Student: The target is a PRC-barrel domain-containing protein from Sulfobacillus, and the site spans a helix, strands and loops.

Target sequence: MVTRWHLLHLPVSIAGRRGSWGWVDDIYCRWPDAVVEGFSVHTAISRRFVPAEAMRVTPMALLIDTPKYAQKMPRSWWHHRRRQVVSINQPVRDQDDQLVGRVKDFVIDENSLAIHHIVVSRGLLEDLMTGSLLIPAHQFSIDSNGRIKIHPTGAR

Starting minibinder, 93 residues: HVTREEAIQLIFAINAKVKQVEHRLGPAMEAEFELVFSDLAELLELVRDPDADGEDIKRAFRKLKRELKEVMPGHIHEVEADLRRLKEFVDAQ

This is the structural model for those sequences.
Amino acid sequence: MVTRWHLLHLPVSIAGRRGSWGWVDDIYCRWPDAVVEGFSVHTAISRRFVPAEAMRVTPMALLIDTPKYAQKMPRSWWHHRRRQVVSINQPVRDQDDQLVGRVKDFVIDENSLAIHHIVVSRGLLEDLMTGSLLIPAHQFSIDSNGRIKIHPTGAR
Amino acid sequence: HVTREEAIQLIFAINAKVKQVEHRLGPAMEAEFELVFSDLAELLELVRDPDADGEDIKRAFRKLKRELKEVMPGHIHEVEADLRRLKEFVDAQ
Repeated sequence: MVTRWHLLHLPVSIAGRRGSWGWVDDIYCRWPDAVVEGFSVHTAISRRFVPAEAMRVTPMALLIDTPKYAQKMPRSWWHHRRRQVVSINQPVRDQDDQLVGRVKDFVIDENSLAIHHIVVSRGLLEDLMTGSLLIPAHQFSIDSNGRIKIHPTGAR
Repeated sequence: HVTREEAIQLIFAINAKVKQVEHRLGPAMEAEFELVFSDLAELLELVRDPDADGEDIKRAFRKLKRELKEVMPGHIHEVEADLRRLKEFVDAQ
């Protein structure tokens, strides 16, 4: 398991070649499927979109086997970015509409790029004393206004 | 005598070192470091374009240097050699 935070700090390289191919600009997630869809990458030529299936996570780098797998950024890139359904710092509420905390990070399977949990912060002091909340990706819903609502599994 | 290709690689190296600093410091300053990454991206966009205005490149470089000093003042030494080398390219524009 790795975090979104960890992935943002890995360099991007071409497999079997030295040096950097670029750096991650952003990580695009698809909801409610809870998967990484792909990465925007700043490269020497232009900003590129790398689909998740074309990127391999290693301890030292994000690897692409060939630059051919990178795509031009979609024409709807601004709409795609703005339509990020779950964003860092987004409020998370319970069934009574009470603020639970704010999205801090995602916990991601580095092999499948599936999102297992969102990390929810309740504030600096609360996080230090009791830790952040880990909410399974299937234990919340997103309403038509993009608000995150935690729902209990089963009766509660 | 720093080439455009070398300047691009210096920008990548600076980004990697800034990301390492941010990672060590933790996520509390993520918003401030986003300003540095935005400055790096702006500079990269200008440097990779051979038709870019040299004054725009110089302004973006000065902005990056200022932001680095504000956001990671105790860690400037980690990028100083790369910045000095990159300045050779910028001054020639």

How do they meet?

Tutor: Two binder helices and their connecting loop cover the target's Trp5, His9, Trp23 and the stretch from His42 to Ser46. Every structure and outcome here is computed, with nothing measured in a lab.

Student: I'm curious whether A41Y leaves the target bound more firmly than the starting design does.

Tutor: No, far less firmly, the prediction says. Tyrosine rests against target His42 as alanine does, but binder Ile11 and Leu40 lose target Trp23. The larger ring may nudge the helices out of place.

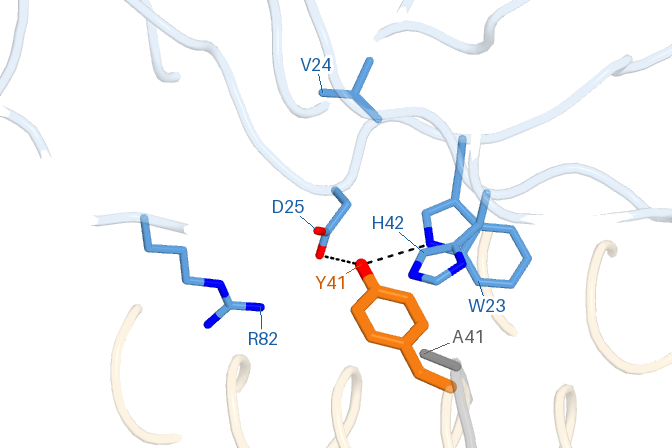
A41Y, with the old side chain gray, the new one orange, and target residues including Trp23 and His42 blue. Here and below, any dashes link polar atoms that lie close in one sampled model; a bond that most other predictions lack is treated as absent in the text.

Student: If we swap in L44A, does the binder hold on any differently?

Tutor: Yes, its predicted hold falls sharply. Binder Leu44, on the second helix, lies against target Trp23. The variant cannot be placed reliably, but alanine probably leaves a gap.

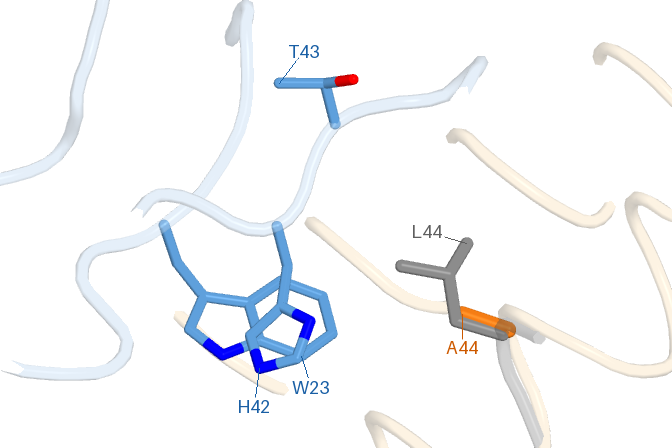
L44A overlaid on the earlier pose, near target Trp23, His42 and Thr43.

Student: Would L44F lose grip on the target?

Tutor: Yes, its modelled grip loosens greatly, again without a dependable pose. A rigid ring may not fit where leucine meets target Trp23.

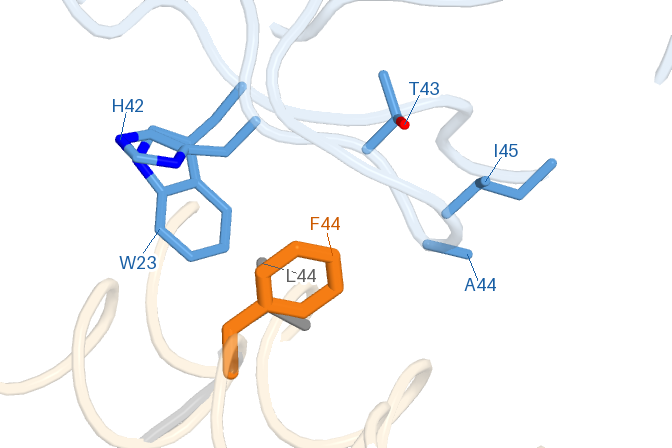
L44F overlaid on the earlier pose, near target Trp23 and His42 through Ile45.

Student: Briefly, how does L44M change binding?

Tutor: It severely erodes predicted binding, and the placement is uncertain. Even flexible, greasy methionine fails to substitute, suggesting that leucine's branched shape matters beside target Trp23.

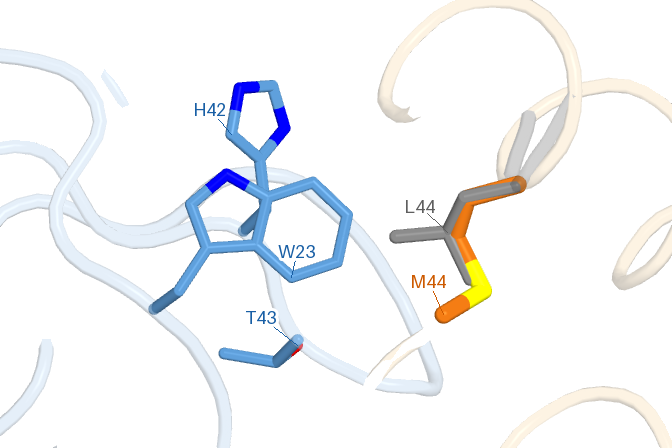
L44M overlaid on the earlier pose, near target Trp23, His42 and Thr43.

Student: Does H23L leave the target bound more firmly?

Tutor: Yes, more firmly in the prediction, and it becomes the running best. On the binder's first helix, histidine touches target His9, while leucine reaches Trp5 too. A nonpolar side chain plausibly suits that aromatic surface.

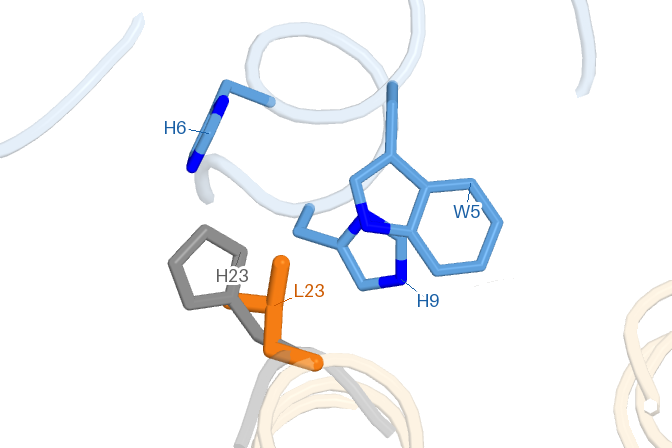
H23L beside target Trp5, His6 and His9.

Student: With F12W, does the binder hold on differently?

Tutor: Yes, it is predicted to lose much of its hold. Binder Phe12, on the first helix, nestles against target Ser20 through Trp23, Thr43 and Ala44. Tryptophan may be too large there, though no trustworthy pose emerges.

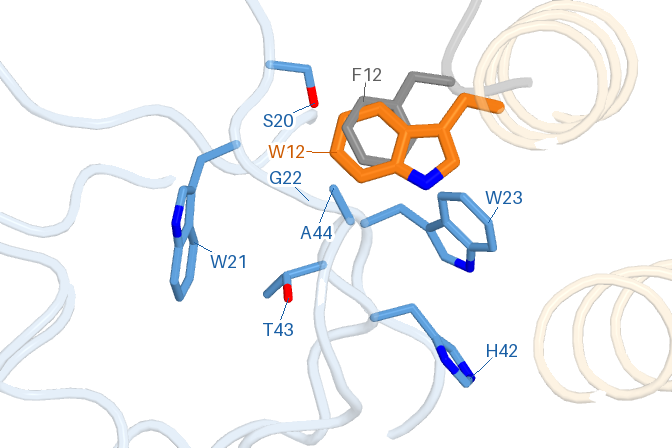
F12W among target Trp21, Gly22, Trp23 and Thr43.

Student: Would I8Y loosen the grip?

Tutor: No, the expected grip stays about the same. Either side chain on the first helix touches target Ala44, so the ring seems to add little. The binder keeps Ile8.

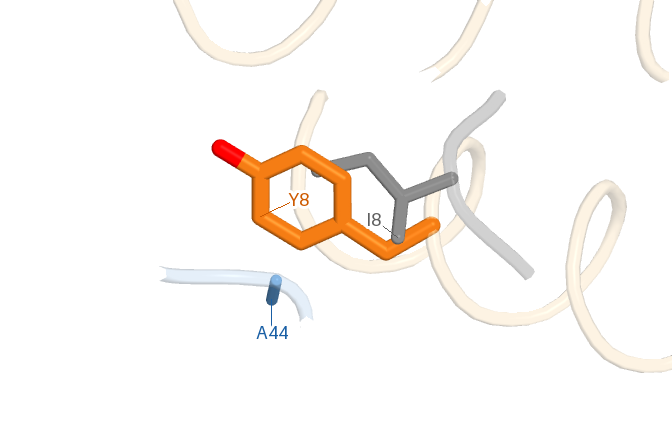
I8Y beside target Ala44.

Student: How does F37N+R48K change binding?

Tutor: It erodes computed binding heavily. On the binder's second helix, Phe37 has no steady target contact, and Asn37 only grazes target Trp23. Binder Lys48 keeps arginine's hydrogen bonds to the backbone of target Thr43 and Ile45, but stops pressing against Ile45 and Ser46. Binder Lys19 also loses its bond to target Val24. Either swap could be responsible.

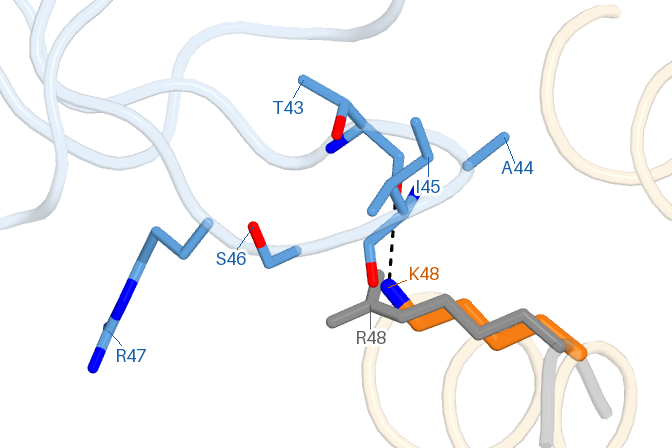
R48K beside target Thr43, Ile45 and Ser46.

Student: Is the target bound more firmly with F12S+L23F?

Tutor: No, far less firmly by prediction, with no reliable placement. Serine removes binder Phe12's broadly contacting ring, while phenylalanine adds bulk where leucine meets target Trp5 and His9. Their effects cannot be separated.

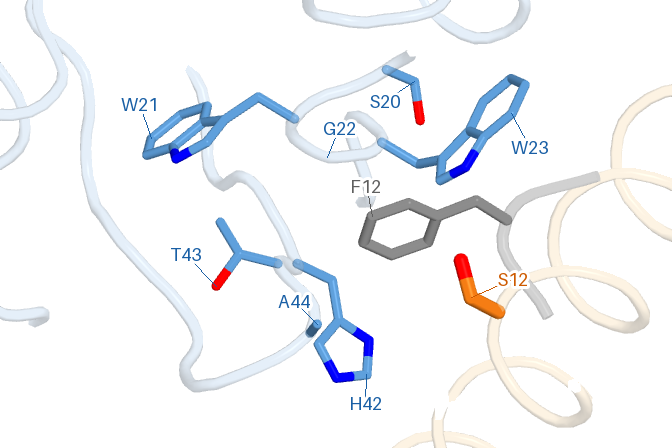
F12S among target Trp21, Gly22, Trp23 and Thr43.

Student: If we swap in N15L, does the hold change?

Tutor: Yes, the modelled hold weakens. Both side chains meet target Trp23 from the first helix, but binder Ile11 loses that ring, and binder Phe12 trades target Ser20 and Trp21 for His42. Leucine may displace its neighbours.

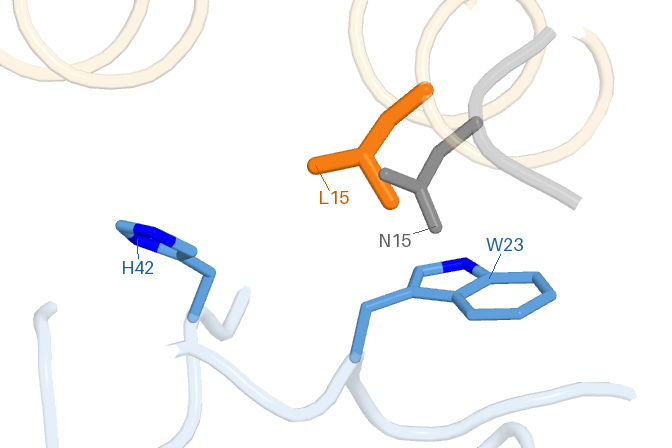
N15L beside target Trp23 and His42.

Student: Would the F37L variant lose grip?

Tutor: No, its predicted grip is much the same. Neither side chain steadily touches the target, which may explain the tolerance, although binder Lys19 slips off target Trp23. The binder keeps Phe37.

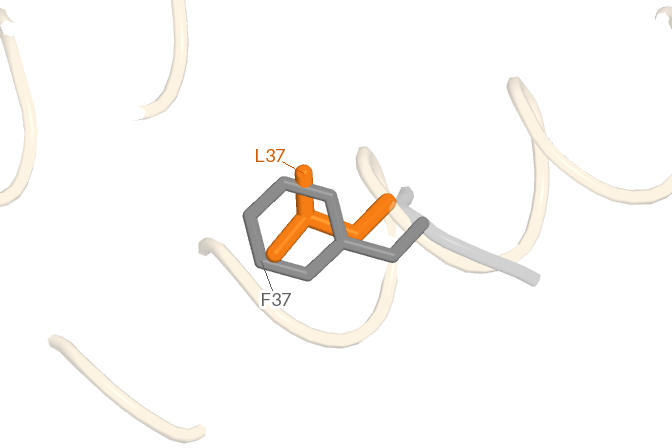
F37L, with no target residue close enough to draw.

Student: What does K19F do to binding?

Tutor: It greatly erodes expected binding and leaves the pose unresolved. Binder Lys19, on the first helix, lies against target His9 and Trp23 and hydrogen-bonds to the backbone of target Leu8 and Val24. A phenyl ring cannot donate those bonds, a likely reason.

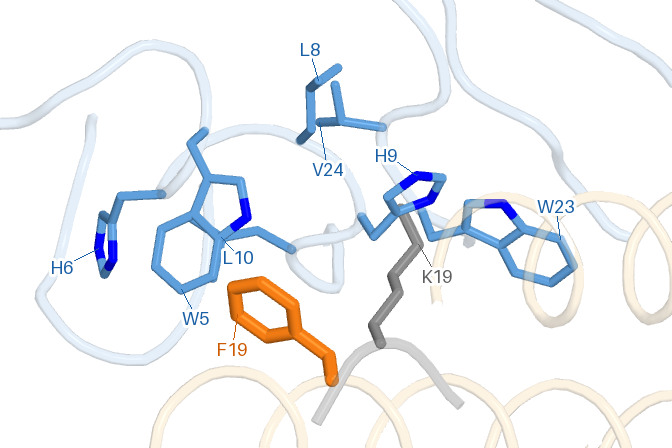
K19F near target Leu8, His9, Trp23 and Val24.

Student: Does L25F+P27F bind more firmly than the running best?

Tutor: Yes, more firmly as modelled, and both swaps carry forward. In the binder's loop, Phe27 keeps proline's contact with target Trp5 and adds Lys104 and Asp105, though binder Glu30 loses its salt bridge to target Arg4. Position 25, on the first helix, has no steady target contact either way. The wider loop contact may help, but neither swap is tested alone.

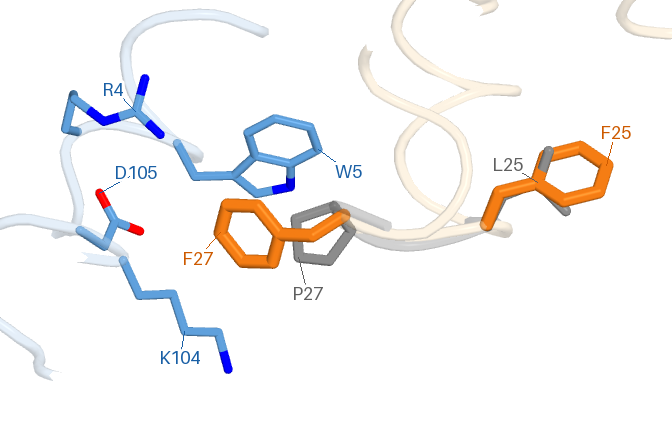
L25F+P27F with target Arg4, Trp5, Lys104 and Asp105.

Student: Does F12Q+N15H hold on any differently?

Tutor: Yes, its computed hold drops steeply. Of binder Phe12's contacts, glutamine keeps only target Trp23. Binder His15 stays against that ring and adds a hydrogen bond, while binder Lys19, Leu40 and Arg48 shed contacts. Losing the phenyl ring is a plausible cause, though not an isolated one.

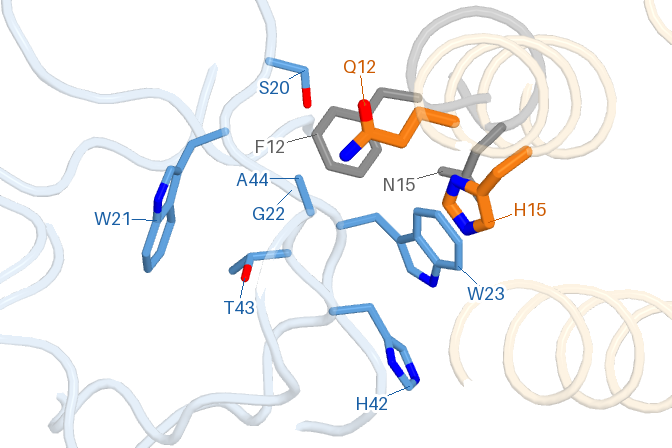
F12Q+N15H near target Trp21, Trp23 and Thr43.

Student: Would E22M lose grip?

Tutor: No, its predicted grip tightens, making it the running best. On the first helix, methionine stays against target Trp5 but gives up glutamate's hydrogen bond to target His9. Binder Lys19 exchanges its backbone bond to target Val24 for bonds to Trp5 and His6, while binder Leu23 and Phe27 each lose a contact. A greasier neighbour for target Trp5, or the resettled lysine, may explain the gain.

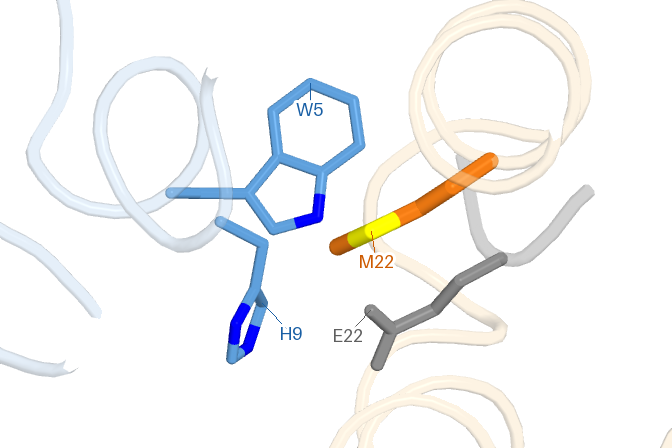
E22M beside target Trp5 and His9.

Student: How does E30M change binding?

Tutor: It sharply erodes predicted binding. In the running best, Glu30 on the second helix touches target Trp5 and again pairs with target Arg4. Removing its charge may be the problem, but there is no credible pose to check.

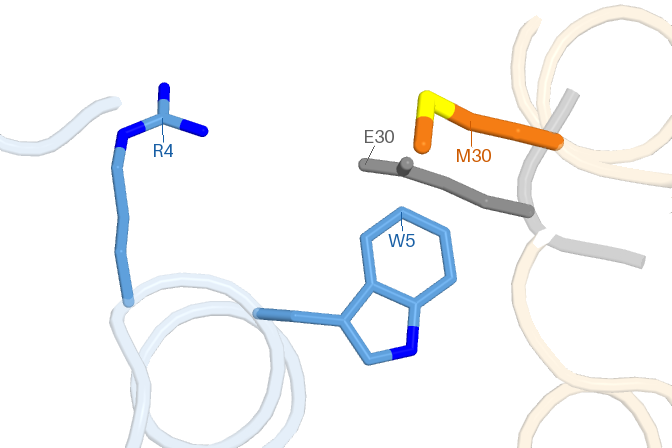
E30M beside target Arg4 and Trp5.

Student: I wonder whether K19T+R48F binds more firmly.

Tutor: No, far less firmly, as computed. Binder Thr19 bonds to the backbone of target His9, replacing lysine's bonds to Trp5, His6 and Leu8. Binder Phe48 still touches target Ala44 and Ile45 but loses Ser46 and the backbone bond to Thr43. Both swaps remove long hydrogen-bond donors, and either may matter.

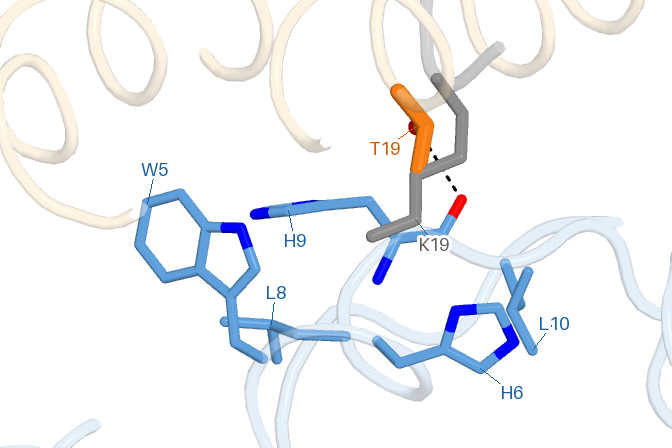
K19T near target Trp5, His6, Leu8 and His9.

Student: If we swap in E34M+F37Y, does the hold differ?

Tutor: Yes, much of the predicted hold goes. Binder Glu34 and Phe37, on the second helix, both touch target His9 in the running best, with glutamate hydrogen-bonding to it. Met34 makes no steady contact, Tyr37 takes over the bonding, and binder Lys19 loses its bonds to target Trp5 and His6. The pair may disturb this polar network.

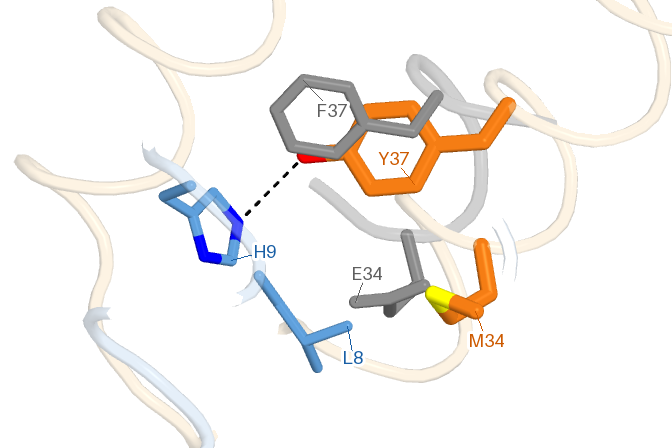
E34M+F37Y near target Leu8 and His9.

Student: Which design is best overall?

Tutor: The one carrying H23L+L25F+P27F+E22M, whose predicted binding is far better than the start's, with a confidently modelled interface.

Final sequence: HVTREEAIQLIFAINAKVKQVMLRFGFAMEAEFELVFSDLAELLELVRDPDADGEDIKRAFRKLKRELKEVMPGHIHEVEADLRRLKEFVDAQ

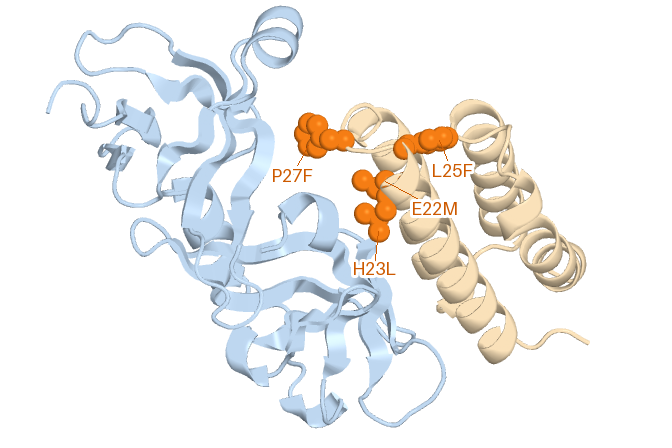
The final complex, with the target pale blue, the binder pale orange, and side chains that differ from the start as orange spheres.

Student: What does this target want from a binder?

Tutor: The predictions favor nonpolar side chains around target Trp5: binder Met22, Leu23 and Phe27, the last tested only alongside Phe25. Around target Trp23 they favor a close fit, from the binder's aromatic Phe12, small polar Asn15 and branched Leu44, with little Ala41 beside target His42.

They also favor keeping the binder's polar anchors: Lys19 donating bonds to the target backbone and acidic Glu30 facing target Arg4. Binder Arg48 and Glu34 may belong with them, though they change only in paired swaps. Binder position 8 tolerates tyrosine, and position 37 tolerates leucine in an earlier design. Avoid resizing positions 12 and 44, adding bulk at 41, or making 15, 19 or 30 greasy.